# Designing a minibinder for a methyltransferase domain protein

The target is a methyltransferase domain protein.

Target sequence: MILYVETLDKLKIFIDNCYKCLKKQGRIIICTLDILSASFYPEVFDILKLPVKALVNNNKYSDGCSIQIEITKNCIVTSYQRNFETIKQLMKQVGFNNIRKHNLFLDEISLQAFTNRELDIIKKSNIFLLLEAQKL

Starting binder: MKKVKMEIGEDAIFFHRYDENGNQVLSIVIPKGTYQVPMVKTDLGIVVLTKDKKVLVFESEEDYRKYVEEVKKELQ

The two are predicted to dock like this:
Amino acid sequence: MILYVETLDKLKIFIDNCYKCLKKQGRIIICTLDILSASFYPEVFDILKLPVKALVNNNKYSDGCSIQIEITKNCIVTSYQRNFETIKQLMKQVGFNNIRKHNLFLDEISLQAFTNRELDIIKKSNIFLLLEAQKL
Amino acid sequence: MKKVKMEIGEDAIFFHRYDENGNQVLSIVIPKGTYQVPMVKTDLGIVVLTKDKKVLVFESEEDYRKYVEEVKKELQ
């Protein structure tokens, strides 16, 4: 996963491998978390019940910082946060075009799970980073 | 909508769609981690991240709506 790749060079190699596997006109969709953006709205982590334990460098979230995510009981993974612009630039360097960010769309069941206040916080947080790119 | 194949990688779950000649026309990359339910609608399909952290891929909006109806029945 993009978030588990320690260096920008390794991240670029991951993206390049995806690019090489696609046919011309093929598309990639990356669905990841933007913890950096969400950190400005920390209540979102409680609202979504995301057990995020940040391993921050000097008490701040920054591009490339490591975080710990408990994906299941007793299964903790380390993730390296990359903002949208960093991922976008690597995708451009690899050869992807038509890079765009998708809007969050919550289905009917998800809308019933949250209050209007909670939905507003989720949307403002930009915690979900959804990108699409194309190989021309 | 063509065949979709799931690949479980070391760092991500992949959903690949292939054309009739076996060429990869779409790759959906889902990093391993905790998800809440977002929905992504693309020209090539509908991808849903459910509250129970499952990733579902639907070939059409009709199939997605059938799934939603089944889930609603289970909640009753």

Every structure and binding outcome here is a prediction from a computer model, not a measurement.

## Loops and the start of strand 4

Problem: Binder loop residue G33 grazes target Y4, Q36 grazes target L48 and F128, and Y35 has no steady contact. What do G33K, Y35R and Q36M do?

Solution: Computed binding holds level, so the starting design remains the running best. M36 settles against target L48 and F128, but K33 and R35 only skim the surface.

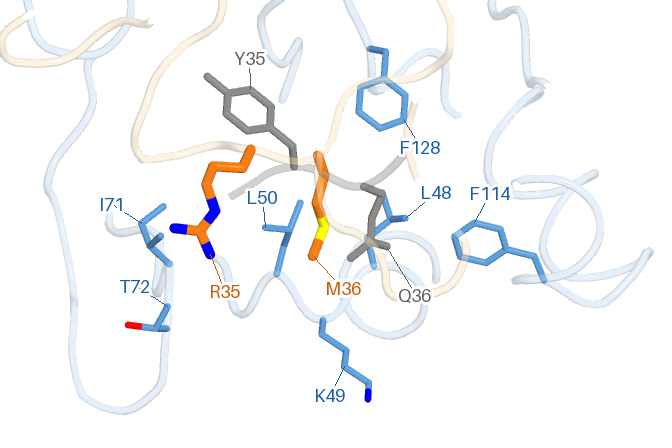
Q36M and Y35R near target L48, I71 and F128, with old side chains gray, new ones orange and target residues blue. These views use one predicted model apiece and draw its polar contacts as dashes; some don't hold up in repeat predictions, and the text doesn't count them.

Problem: Binder Q24 touches target C21 and L22 and hydrogen-bonds to K23 through the backbone. Binder T34 brushes target L33, and V40 meets target L130. How do Q24M, T34R and V40L fare?

Solution: The modelled interaction gets weaker, and the replacements are dropped. The variant cannot be placed reliably, so contacts offer no explanation.

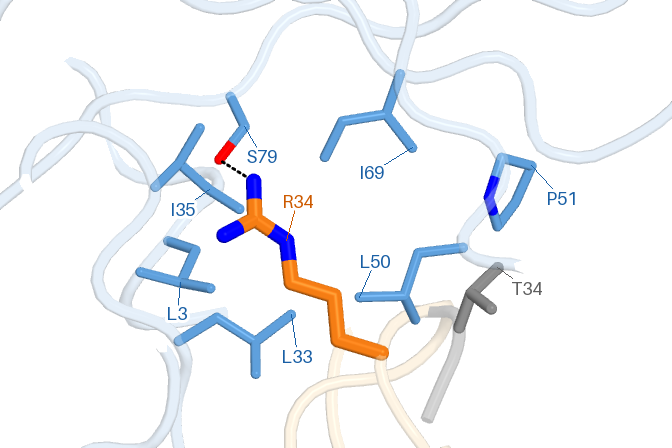
T34R near target L3, L33 and I69.

Problem: Binder G33 lies lightly against target Y4, and helix residue V71 rests on target I109. What follows from G33I with V71K?

Solution: Predicted affinity is about unchanged, and the running best stays. I33 reaches target L33, while K71 still touches I109, perhaps through lysine's hydrocarbon stem.

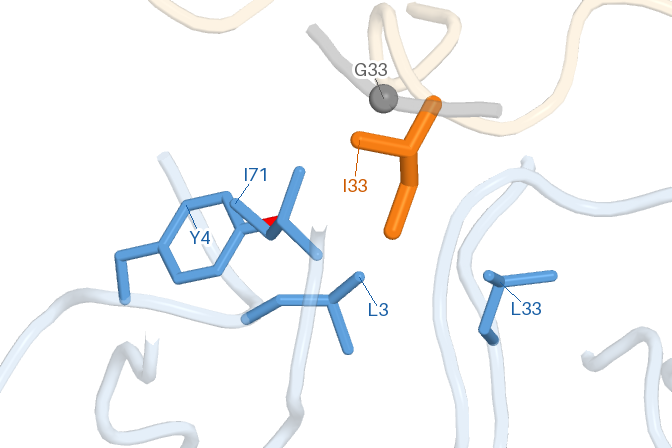
G33I beside target Y4 and L33.

Problem: Binder loop residue V37 has no lasting contact, and P38, in strand 4, touches target F128. What happens with V37F and P38F?

Solution: Computed binding goes up, making this the running best. F37 meets target L48, L106 and F114, and F38 meets target C31 and L130. The rings probably bury more nonpolar surface, though this round cannot divide the credit.

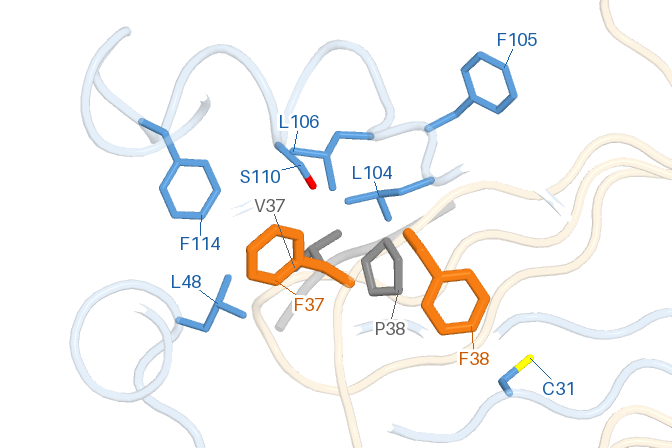
V37F and P38F among target C31, L48, L106 and F114.

## Strands 2 and 3 and nearby positions

Problem: Binder F14, in strand 2, leans on the target's own F14. What is the effect of F14E on the binder?

Solution: The modelled interaction gets stronger, and the replacement is carried forward. E14 has no steady partner, but strand 3 rearranges its contacts: binder S27 gains target I28, and binder I30 and P31 gain target C31, while others lapse. Removing the ring may let that strand settle better.

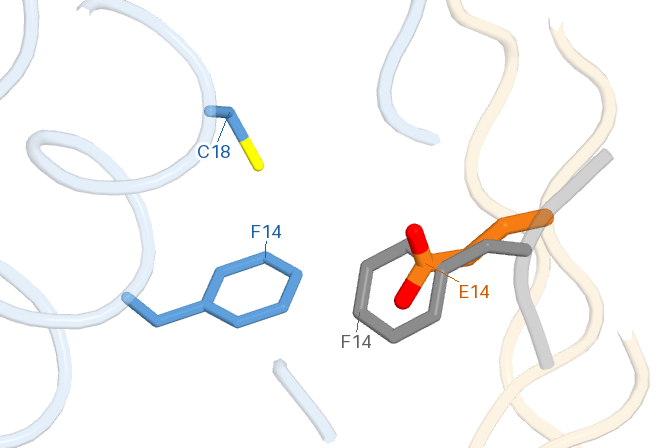
Binder F14E opposite target F14 and C18.

Problem: In the binder's loops, G9 has no steady contact, Q24 meets target C21, L22 and K23, and T34 now touches target L3 and L33. What do G9K, Q24N and T34I bring?

Solution: They bring a predicted gain and join the running best. K9 finds no partner, N24 keeps target L22 and the backbone bond to K23, and I34 keeps target L33. Isoleucine suits a leucine neighbor, but the contacts do not explain the gain.

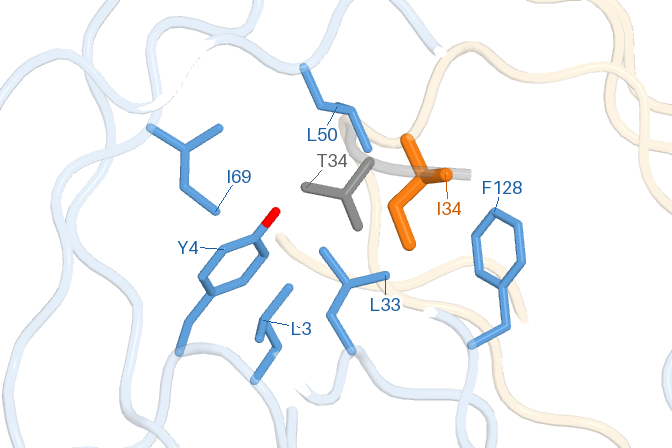
T34I near target L3 and L33.

Problem: Binder S27 pairs its backbone with target R27 and I29, F37 now rests on target S110, and D43 forms a salt bridge with target R27. How do S27V, F37V and D43E compare?

Solution: Computed binding falls sharply, so they are discarded. The pairing, S110 contact and salt bridge all survive, and V27 adds target L22, but binder K41 leaves target F105. Branching at 27 or the missing ring at 37 could be responsible.

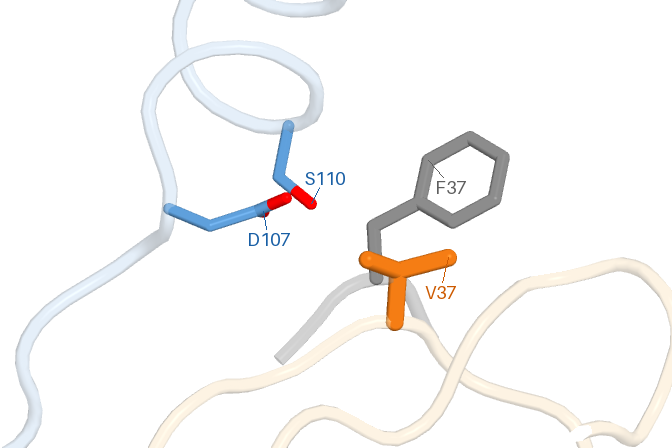
F37V beside target D107 and S110.

Problem: Binder S27 pairs with the target's strand, while K41, in strand 4, hydrogen-bonds through the backbone to target H102 and lies on F105. What about S27T with K41L?

Solution: A large predicted loss rules the pair out, and no dependable pose emerges. Threonine branches as valine does, and leucine lacks lysine's charge, but neither replacement is isolated.

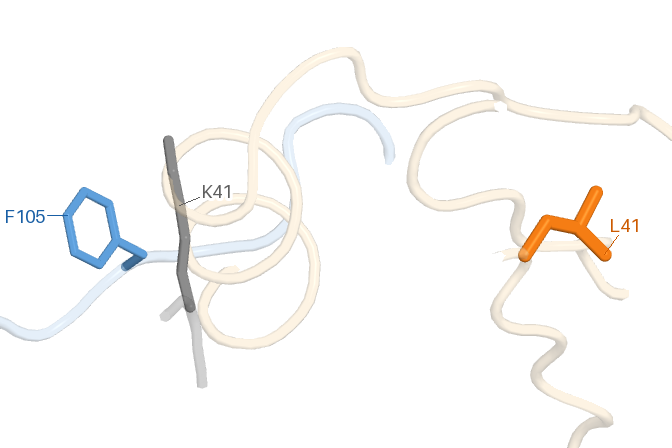
K41L near target F105, with the variant overlaid on the running best's pose.

Problem: Binder P31, in strand 3, sits against target L3 and C31. What does P31L do?

Solution: The modelled interaction gets much weaker, so proline stays. L31 gains a backbone bond to target C31 and touches T32, but the binder shifts, losing the K41 contact with target F105 and the Y64 bond to target D107. Proline's compact, rigid ring may help set the pose.

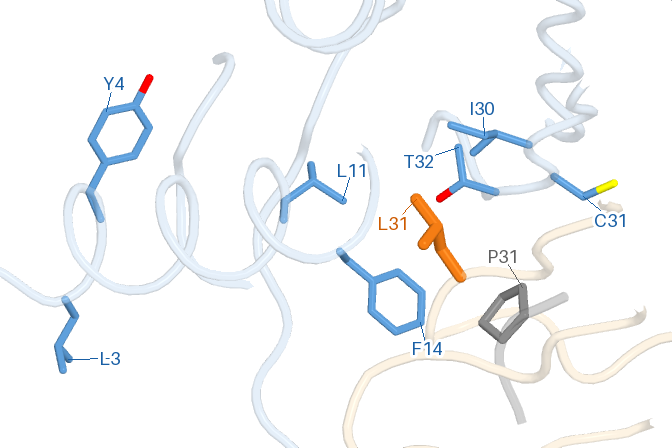
P31L among target L3, C31 and T32.

## Strand 4, the helix and the strand 3 region

Problem: Binder M39 pairs its backbone with target F105 and touches F105 and D107. Binder L44 grazes target R27, and helix residue Y64 hydrogen-bonds to target D107 and the E108 backbone. What comes of M39F, L44M and Y64W?

Solution: The set is expected to reduce affinity greatly and is not kept. M44 meets target R27 and W64 adds target I109, but the bonds to F105 and E108 disappear. The bulkier rings may disturb the fit along this target loop.

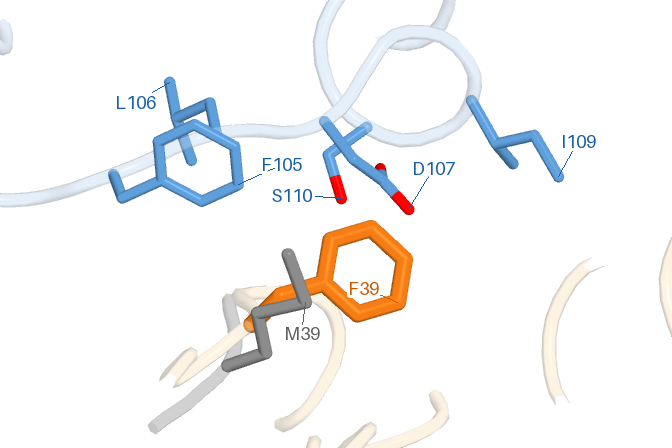
M39F beside target F105, D107 and S110.

Problem: Binder loop residue N23 touches target K23, and S27 bonds to the backbones of target R27 and I29. How do N23K and S27P perform?

Solution: Computed binding drops steeply, with no trustworthy pose, and both are rejected. Proline lacks the backbone NH used in strand pairing, and the new lysine could repel target K23; either might contribute.

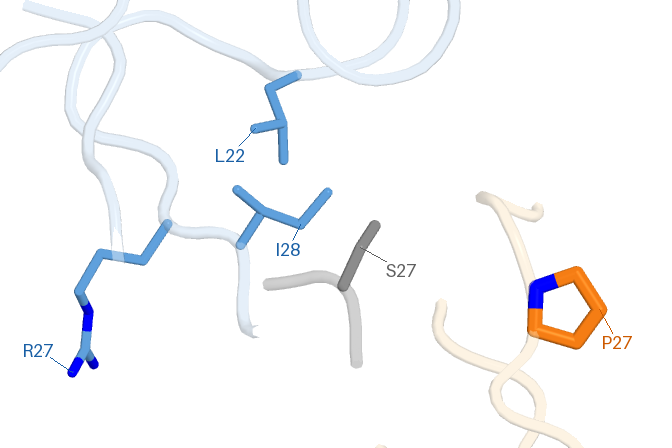
S27P near target L22, R27 and I28, with the variant overlaid on the running best's pose.

Problem: Binder loop residue K32 makes a backbone hydrogen bond to target Y4. What does K32W change?

Solution: The predicted loss is large, and lysine stays. W32 retains the bond, so the contacts leave the result unexplained.

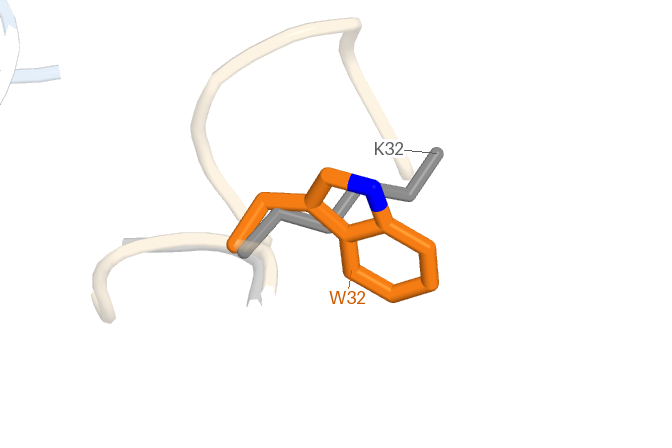
K32W, with no target residue close enough to draw.

Problem: Binder F38 now nestles against target C31 and F128. What does adding a hydroxyl through F38Y do?

Solution: The modelled interaction weakens greatly, so phenylalanine remains. Y38 keeps both partners and adds target L104, but binder K41 loses target F105 and Y64 loses its bond to target E108. A polar tip probably fits poorly in this nonpolar patch.

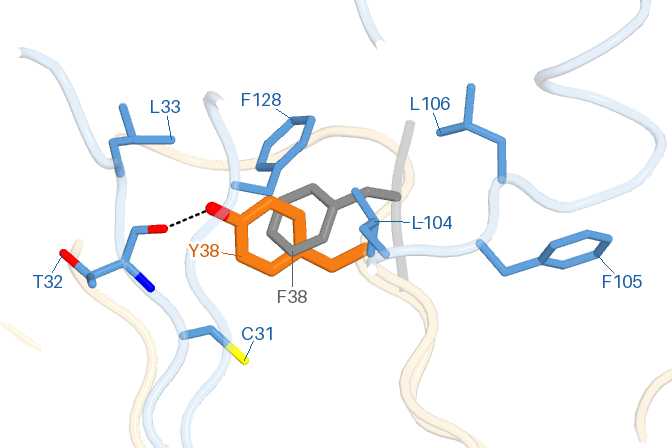
F38Y among target C31, L104 and F128.

Problem: Binder N23 contacts target K23, and binder K32 bonds to target Y4. Where do N23Q and K32N lead?

Solution: Computed binding goes far down, and the running best stands. Both contacts persist, but binder V48 and Y64 lose target D107. Both variants at 32 remove a positive charge, which may matter, though this round cannot separate that from N23Q.

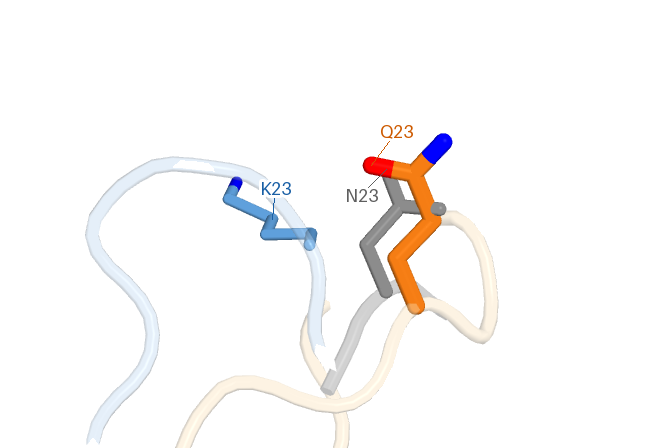
N23Q beside target K23.

Problem: Binder V25 pairs its backbone with target R27, I34 touches target L33, and F38 meets target C31 and F128. What results from V25T, I34P and F38W?

Solution: A steep predicted loss excludes them. T25 keeps its bond, P34 moves to target P51 and I69, and W38 keeps F128 but loses C31. Tryptophan may be too large here, although the other replacements could share the blame.

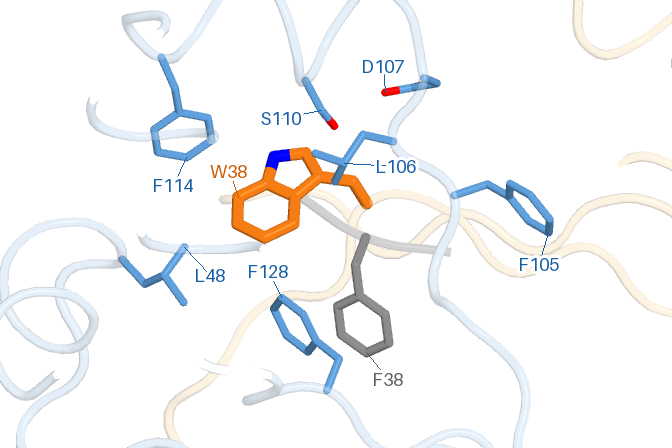
F38W near target F105, L106 and F128.

Problem: Binder K41 has a backbone bond to target H102 and rests on F105. How does K41P fare?

Solution: It is expected to reduce affinity sharply and is set aside. P41 still touches F105, but the H102 bond goes, and binder V48 and Y64 lose target D107. Proline probably disrupts the strand's backbone bonding, besides removing the long, charged side chain.

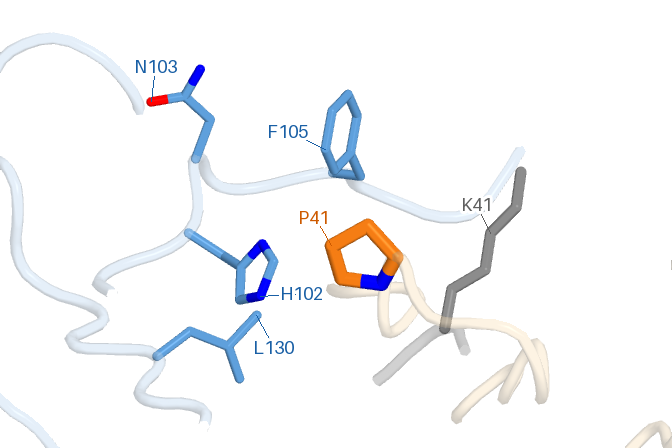
K41P near target H102 and F105.

Problem: At the same site, facing target H102 and F105, what does binder K41D do?

Solution: The modelled interaction becomes far weaker, and lysine is retained. No reliable pose is found. Aspartate, leucine and proline all lack lysine's reach and positive charge, so either property may matter.

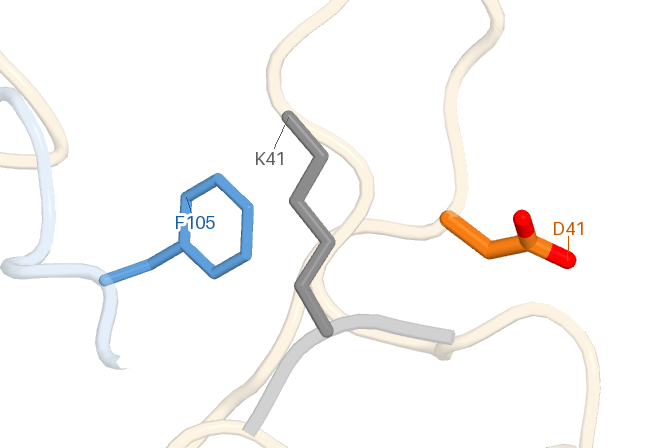
K41D near target F105, with the variant overlaid on the running best's pose.

## What the target asks of a binder

The best design overall carries G9K, F14E, Q24N, T34I, V37F and P38F. Its predicted binding is far stronger than the starting design's, and its interface is modelled with confidence.

Final binder: MKKVKMEIKEDAIEFHRYDENGNNVLSIVIPKGIYQFFMVKTDLGIVVLTKDKKVLVFESEEDYRKYVEEVKKELQ

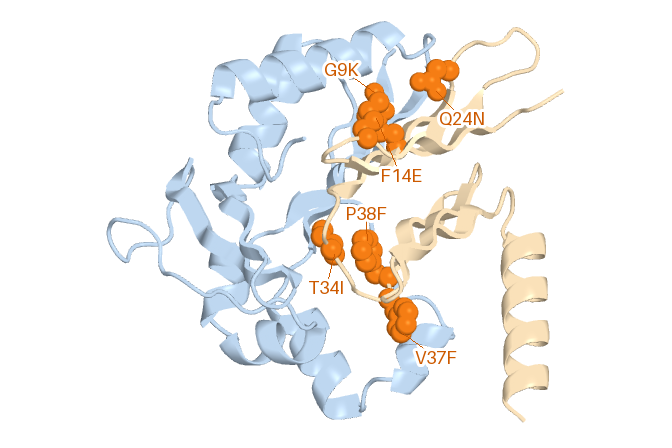
The final complex, with the target pale blue, the binder pale orange and side chains that differ from the start as orange spheres.

The predictions favor two stretches of backbone bonding: binder V25, S27 and V29 along target R27, I29 and C31, and binder M39 and K41 along target F105 and H102. Binder D19 and D43 supply acidic partners for target K23 and R27. On the helix, Y64 bonds to target D107 and E108, while Y67, V68 and V71 cover target I109.

Single replacements support glutamate over phenylalanine at binder position 14, proline at 31, lysine at 32 and 41, and phenylalanine over tyrosine at 38, against target C31 and F128. A small serine at 27, phenylalanine at 37 and isoleucine at 34 are supported only by combined replacements.

The predictions disfavor introducing proline where the strands bond to the target, adding bulk or polarity at 38, and accepting a new local contact at the cost of those with target F105, D107 and E108.